The target is an HTH arsR-type domain-containing protein from Candidatus Daviesbacteria, or possibly one domain of it.

Target sequence: MKFKARCYRCFAALAAPARVQIVSLLQENARLSVLEIVKHFKLSQPTISHHLRYLEEAGILDSHKEGKRVYYHLSPICPEQECNIFE

Starting design, a 91-residue minibinder: MEEIDLEDLLKIFDDIIKAVAEILPKKDGKELIKSYKETLKKNKDKDPEEIMAELVIFMGKVAKKNKDKKIVTFIYNLMFHMYEIVEKENQ

The site comprised a largely nonpolar helical surface, including target Y8, F11, L14, A15, P17 and V20, and the loops at both ends of the target chain. The binder faced it mainly with helices 1 and 4. All structures and effects on binding here came from a prediction model, so they are presumably fair guesses, but none was measured. Mutations always refer to the binder.

## Mutant 1: D15→W/E22→F

In helix 1, D15 lay against target A15 and E22 against target P17. Making both aromatic was predicted to impair binding severely, and the starting design was kept. The mutant could not be placed reliably on the target, perhaps because the rings were too bulky for this stretch of the interface.

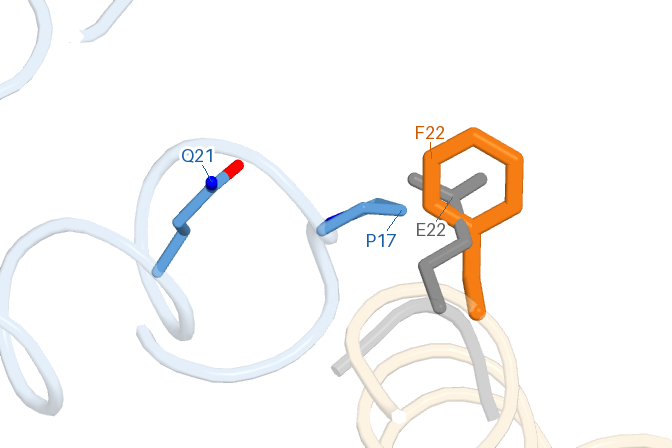
E22→F near target P17 and Q21, with the old side chain gray, the new one orange and target residues blue. The close-ups each come from a single predicted structure, whose polar contacts are dashed; the text follows the consensus of the predictions, so the two can differ.

## Mutant 2: I12→F/M79→E

I12 in helix 1 touched target Y8, F11 and A12, and M79 in helix 4 also met F11. Predicted affinity was far lower than for the starting design, with no dependable binding geometry. Crowding at position 12 or a charge buried beside target F11 could each have been responsible.

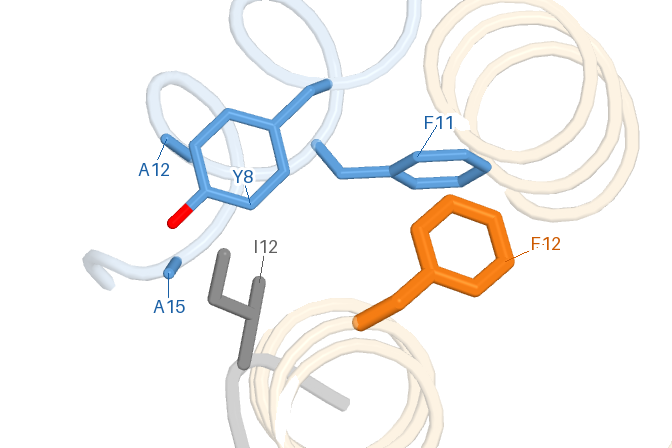
I12→F laid onto the earlier pose, with target Y8, F11, A12 and A15.

## Mutant 3: F13→Y/A19→V/F74→Y

In helix 1, F13 contacted target F11, and A19 met target P17 and V20. F74 in helix 4 rested on target L14 and I85. The mutant was inferior to the starting design by the score.

V19 added target A15 and A16, but Y13 only grazed F11, Y74 shifted to V23, and binder D15 lost target A15. The added hydroxyls may have suited these nonpolar surroundings poorly.

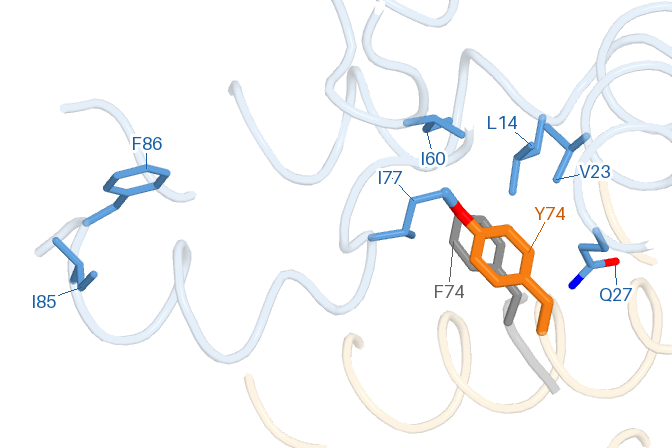
F74→Y among target L14, V23, Q27, I85 and F86.

## Mutant 4: I16→D

I16 in helix 1 sat among target F11, L14 and A15. This single mutation was predicted to weaken binding greatly relative to the starting design. No convincing complex formed, probably because burying a carboxylate there would strip it of water without offering a polar partner.

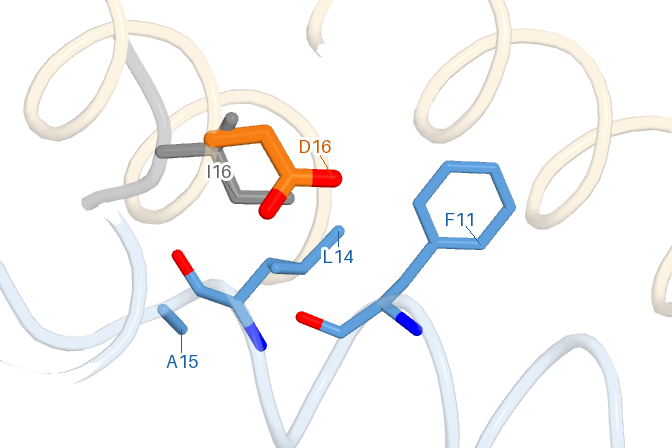
I16→D laid onto the earlier pose, with target F11, L14 and A15.

## Mutant 5: F74→V/V86→E

In helix 4, F74 touched target L14 and I85, and V86 touched target F3. Predicted affinity was about unchanged, so the starting design stayed.

V74 met target I85 and F86, while E86 reached target M1 and K2 and hydrogen-bonded to the K2 backbone. Binder K70 lost its hold on target Q27, so gains and losses may have cancelled.

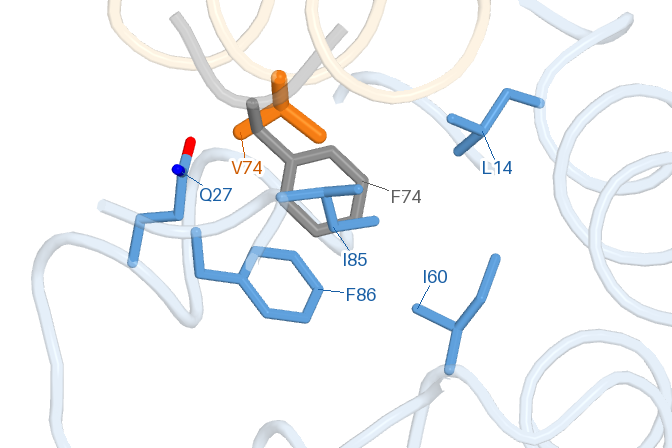
F74→V with target L14, Q27, I85 and F86.

## Mutant 6: F13→A

The ring of F13 in helix 1 lay against target F11. With alanine there, the binder was predicted to bind more tightly, and it became the best design so far.

A13 still touched target F11, and in helix 4, binder L78 gained target L14 and binder I85 gained target C7. Removing the ring may have let both helices settle closer to the target.

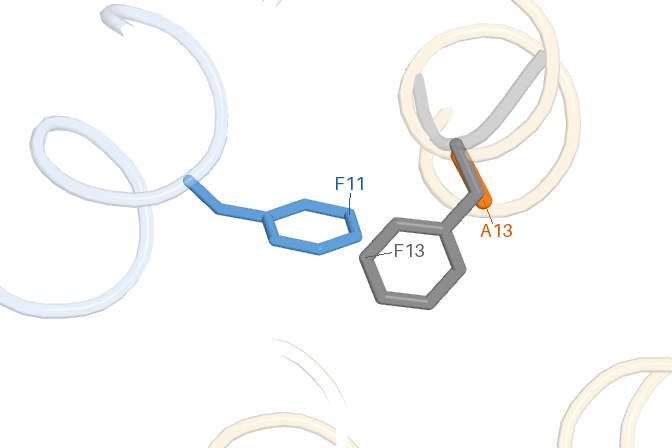
F13→A beside target F11.

## Mutant 7: I4→V/I12→R

I4 in the binder's N-terminal loop now touched target F3, and I12 lay among target Y8, F11 and A12. By the score, the mutant was far inferior to the best design so far, and its placement was uncertain. A long, charged arginine in a hydrophobic spot seemed the likelier cause, although it was not tested alone.

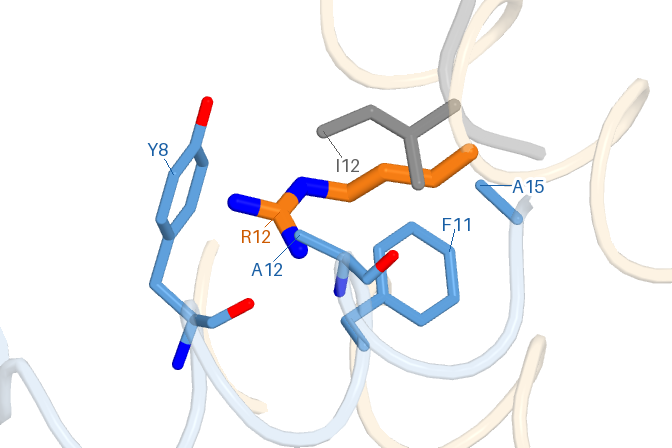
I12→R laid onto the earlier pose, with target Y8, F11, A12 and A15.

## Mutant 8: E89→Q

E89, near the end of helix 4, only brushed target M1 and K2. Removing its charge left predicted binding essentially the same, and the mutant was set aside. Q89 made only glancing contact with target K4, so the position was probably too peripheral to matter in this design.

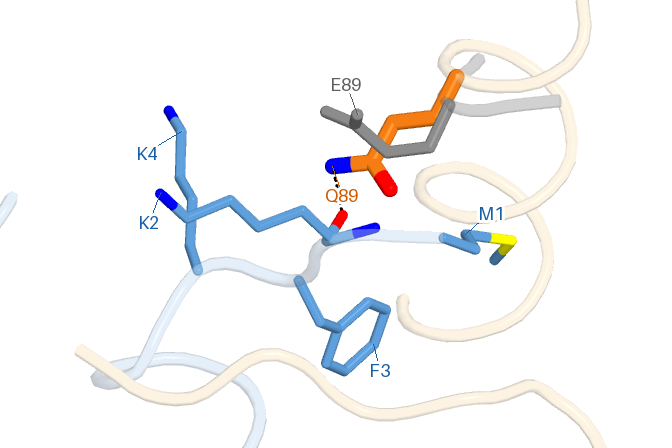
E89→Q near target M1, K2, F3 and K4.

## Mutant 9: M1→L/I4→Y

In the binder's loop, M1 touched target A5 and I4 touched target F3. The mutant was about level with the best design so far by the score and was not kept. L1 found no lasting partner and Y4 moved to target Y8, apparently an even exchange of nonpolar contacts.

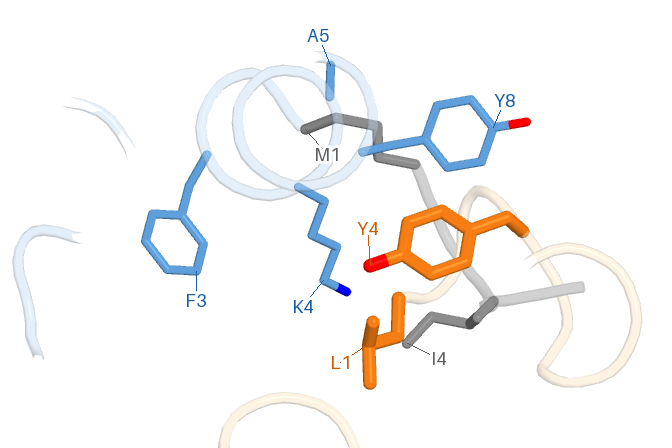
I4→Y and M1→L with target F3, K4, A5 and Y8.

## Mutant 10: E2→V/E89→Q

E2 in the loop skimmed target M1, and E89 skimmed target M1 and K2. Together the mutations were predicted to improve binding, and both were carried forward.

V2 made a backbone-to-backbone hydrogen bond with target F3 and touched A5. Q89 met target M1 and K2, bonding to the K2 backbone. Binder M1 gained target K4, though helix 4 lost contacts with target C7. Since E89→Q alone had been neutral, E2→V was probably needed, perhaps because valine favors an extended backbone suited to such pairing.

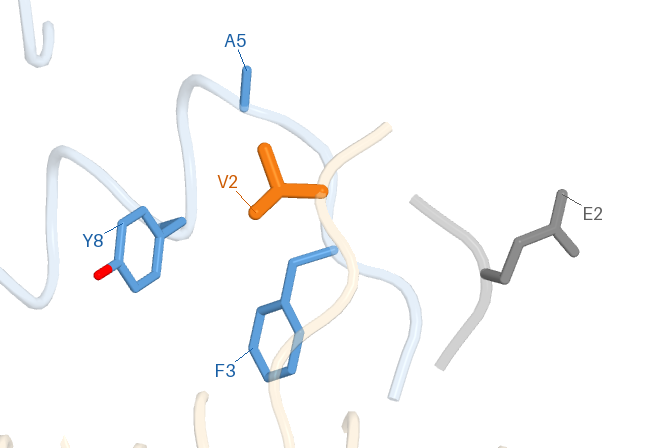
E2→V with target F3, A5 and Y8, the old binder laid onto the new pose.

## Mutant 11: V86→A

V86 in helix 4 now rested on target M1. Trimming it lowered predicted affinity, and valine was retained. A86 still touched target M1, and binder I23 and I85 even gained target Q21 and C7, respectively, so the contacts did not explain the result.

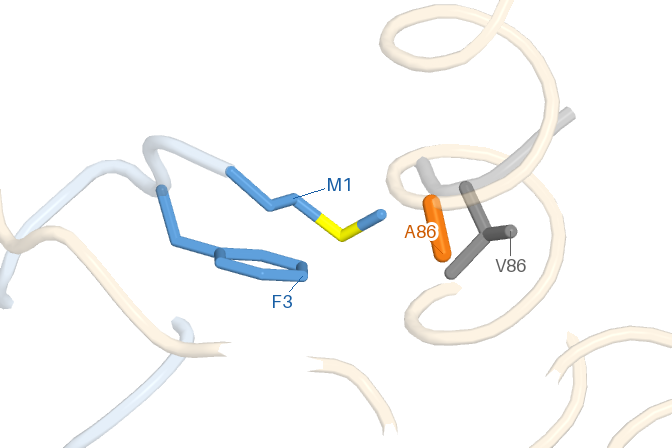
V86→A beside target M1 and F3.

## Mutant 12: E3→Q/I75→M

E3 in the loop was in marginal contact with target M1 and K2, as was I75 in helix 4 with target L14. The mutant was predicted to bind much more weakly than the best design so far.

M75 reached target L14 and V20, and helix 1 gained contacts, but Q3 had no stable partner. Binder M1 lost target F3 and K4, and V2 lost its backbone bond to F3. Loosening of the loop may have outweighed the added packing.

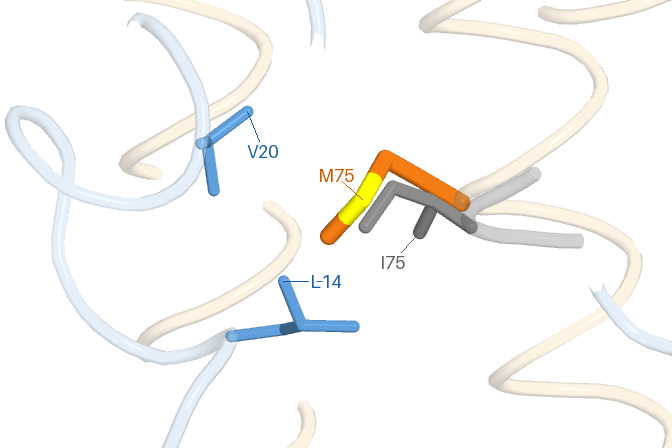
I75→M with target L14 and V20.

## Mutant 13: V2→M/I12→L

V2 paired with the backbone of target F3 and touched A5, while I12 met target Y8, F11 and A12. The mutations were predicted to impair binding and were dropped.

All those contacts survived, M2 added target Y8, and binder E3 gained target K2. The contacts gave no clear reason, though the β-branched originals may have fitted better.

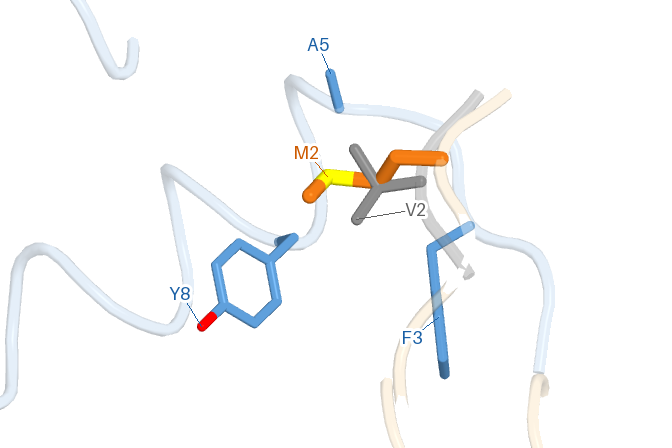
V2→M with target F3, A5 and Y8.

## Mutant 14: D5→T/I16→V/F74→T

D5 in the loop had no consistent target contact. I16 touched target F11, L14 and A15, and F74 lay against target L14, V23, I85 and F86. Superior by the score, this mutant became the best design so far.

T5 remained free and V16 kept the same partners. T74 held target I85 and F86 and hydrogen-bonded to Q27, while binder K70 lost its bond to Q27 and binder L78 lost target L14. Binder N77 bonded to the backbone of target I85, and binder A13 and I23 regained target F11 and Q21. Threonine, with a methyl and a hydroxyl, may suit this partly polar edge, but its effect was not isolated.

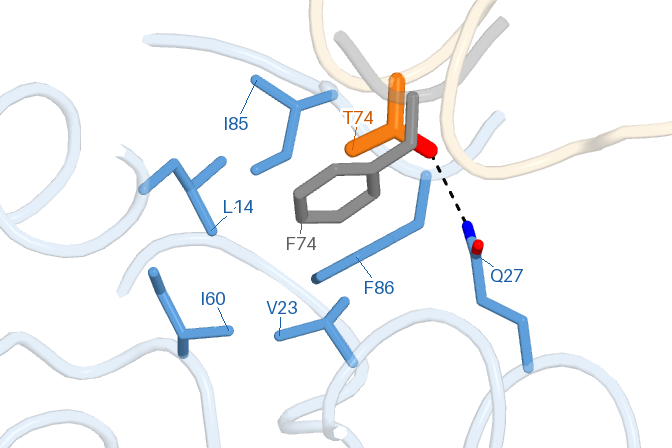
F74→T among target L14, V23, Q27, I85 and F86.

## Mutant 15: E49→L/V86→A

E49 in helix 3 had no regular partner on the target, and V86 touched target M1 and F3. The pair was predicted to strengthen binding, and both mutations were kept.

L49 now packed against target M1, while A86 retained F3. Binder M1 gained target A5 and R6, and T5 gained target K2, although some contacts with target F3 and Y8 disappeared. V86→A alone had been unfavorable in an earlier design, so leucine may have compensated by giving target M1 a new nonpolar surface.

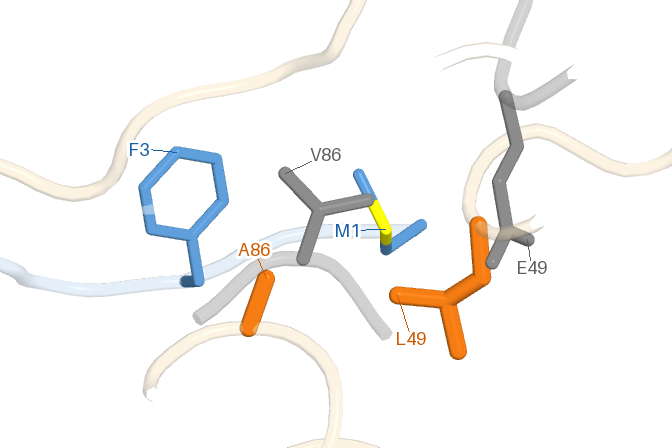
V86→A and E49→L with target M1 and F3.

## Mutant 16: A19→N/I75→D

A19 sat against target A16, P17 and V20, and I75 against target L14. Predicted affinity fell far below that of the best design so far, and no reliable arrangement emerged. Both mutations put polar groups against nonpolar surface, where shedding water was probably costly.

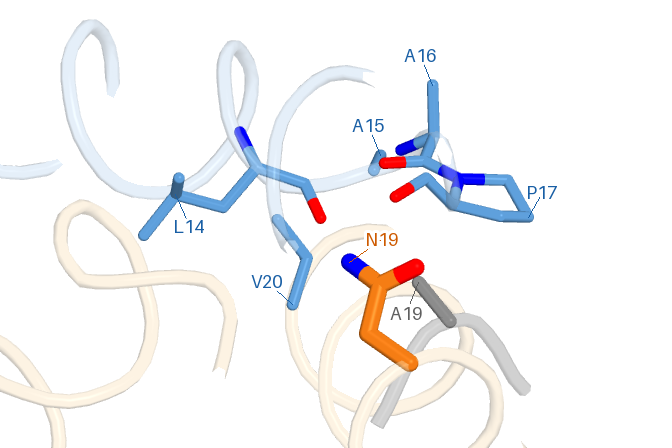
A19→N laid onto the earlier pose, with target L14, A15, A16, P17 and V20.

## Mutant 17: E3→K/K70→R

E3 in the loop touched target K4, and K70 in helix 4 touched target Q27. The mutant was predicted to bind more weakly and was not adopted.

R70 hydrogen-bonded to the backbones of target Q27 and E87, but K3 lay close to the like charge of target K2. The backbone bond of binder I4 moved from target F3 to M1, and binder M1 lost target A5 and R6. Charge repulsion may have shifted the loop.

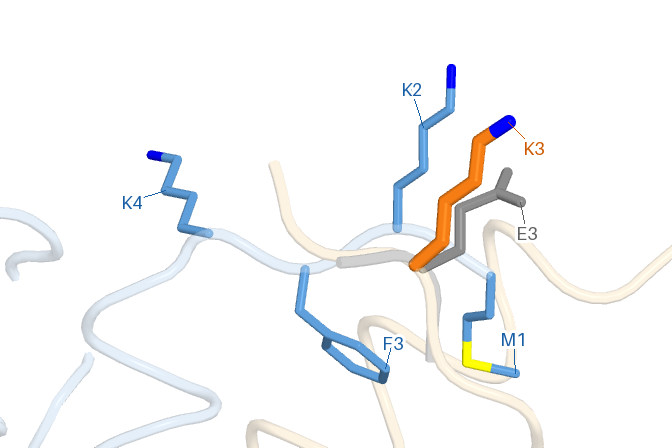
E3→K near target M1, K2, F3 and K4.

## The final design and what the predictions favor

The best design overall was mutant 15, which carried E2→V/D5→T/F13→A/I16→V/E49→L/F74→T/V86→A/E89→Q and was far superior to the start by the score.

Final sequence: MVEITLEDLLKIADDVIKAVAEILPKKDGKELIKSYKETLKKNKDKDPLEIMAELVIFMGKVAKKNKDKKIVTTIYNLMFHMYEIAEKQNQ

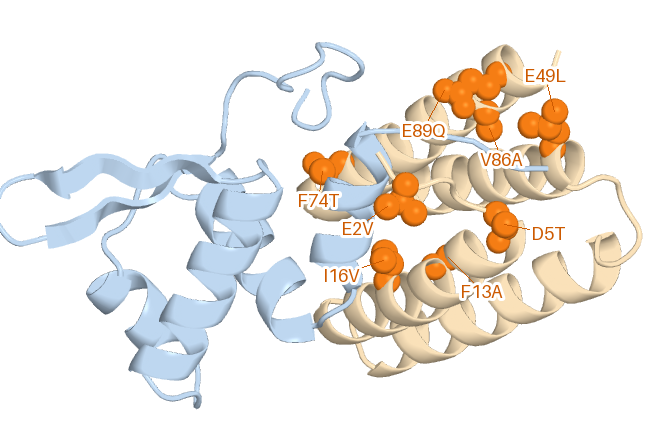
The final complex, with the target pale blue, the binder pale orange and side chains that differ from the start as orange spheres.

The predictions favor a closely fitted nonpolar core over target Y8, F11, L14, A15 and V20. On the binder, this means isoleucine at 12, valine or isoleucine at 16, and small alanines at 13 and 19, backed by I71, I75, L78, M79 and M82 in helix 4. At the edge, position 74 needs no ring, and threonine can meet both target Q27 and the nonpolar I85 and F86.

They also favor holding the target's N-terminal loop through backbone hydrogen bonds, from the binder's own loop and from Q89, with valine at binder position 2 and leucine at 49 alongside alanine at 86. Their clearest warning is against charge at binder position 16. Combined mutants also argue against charged or polar groups at 12, 19, 75 and 79, bulky rings along the contact face of helix 1, and positive charge beside target K2.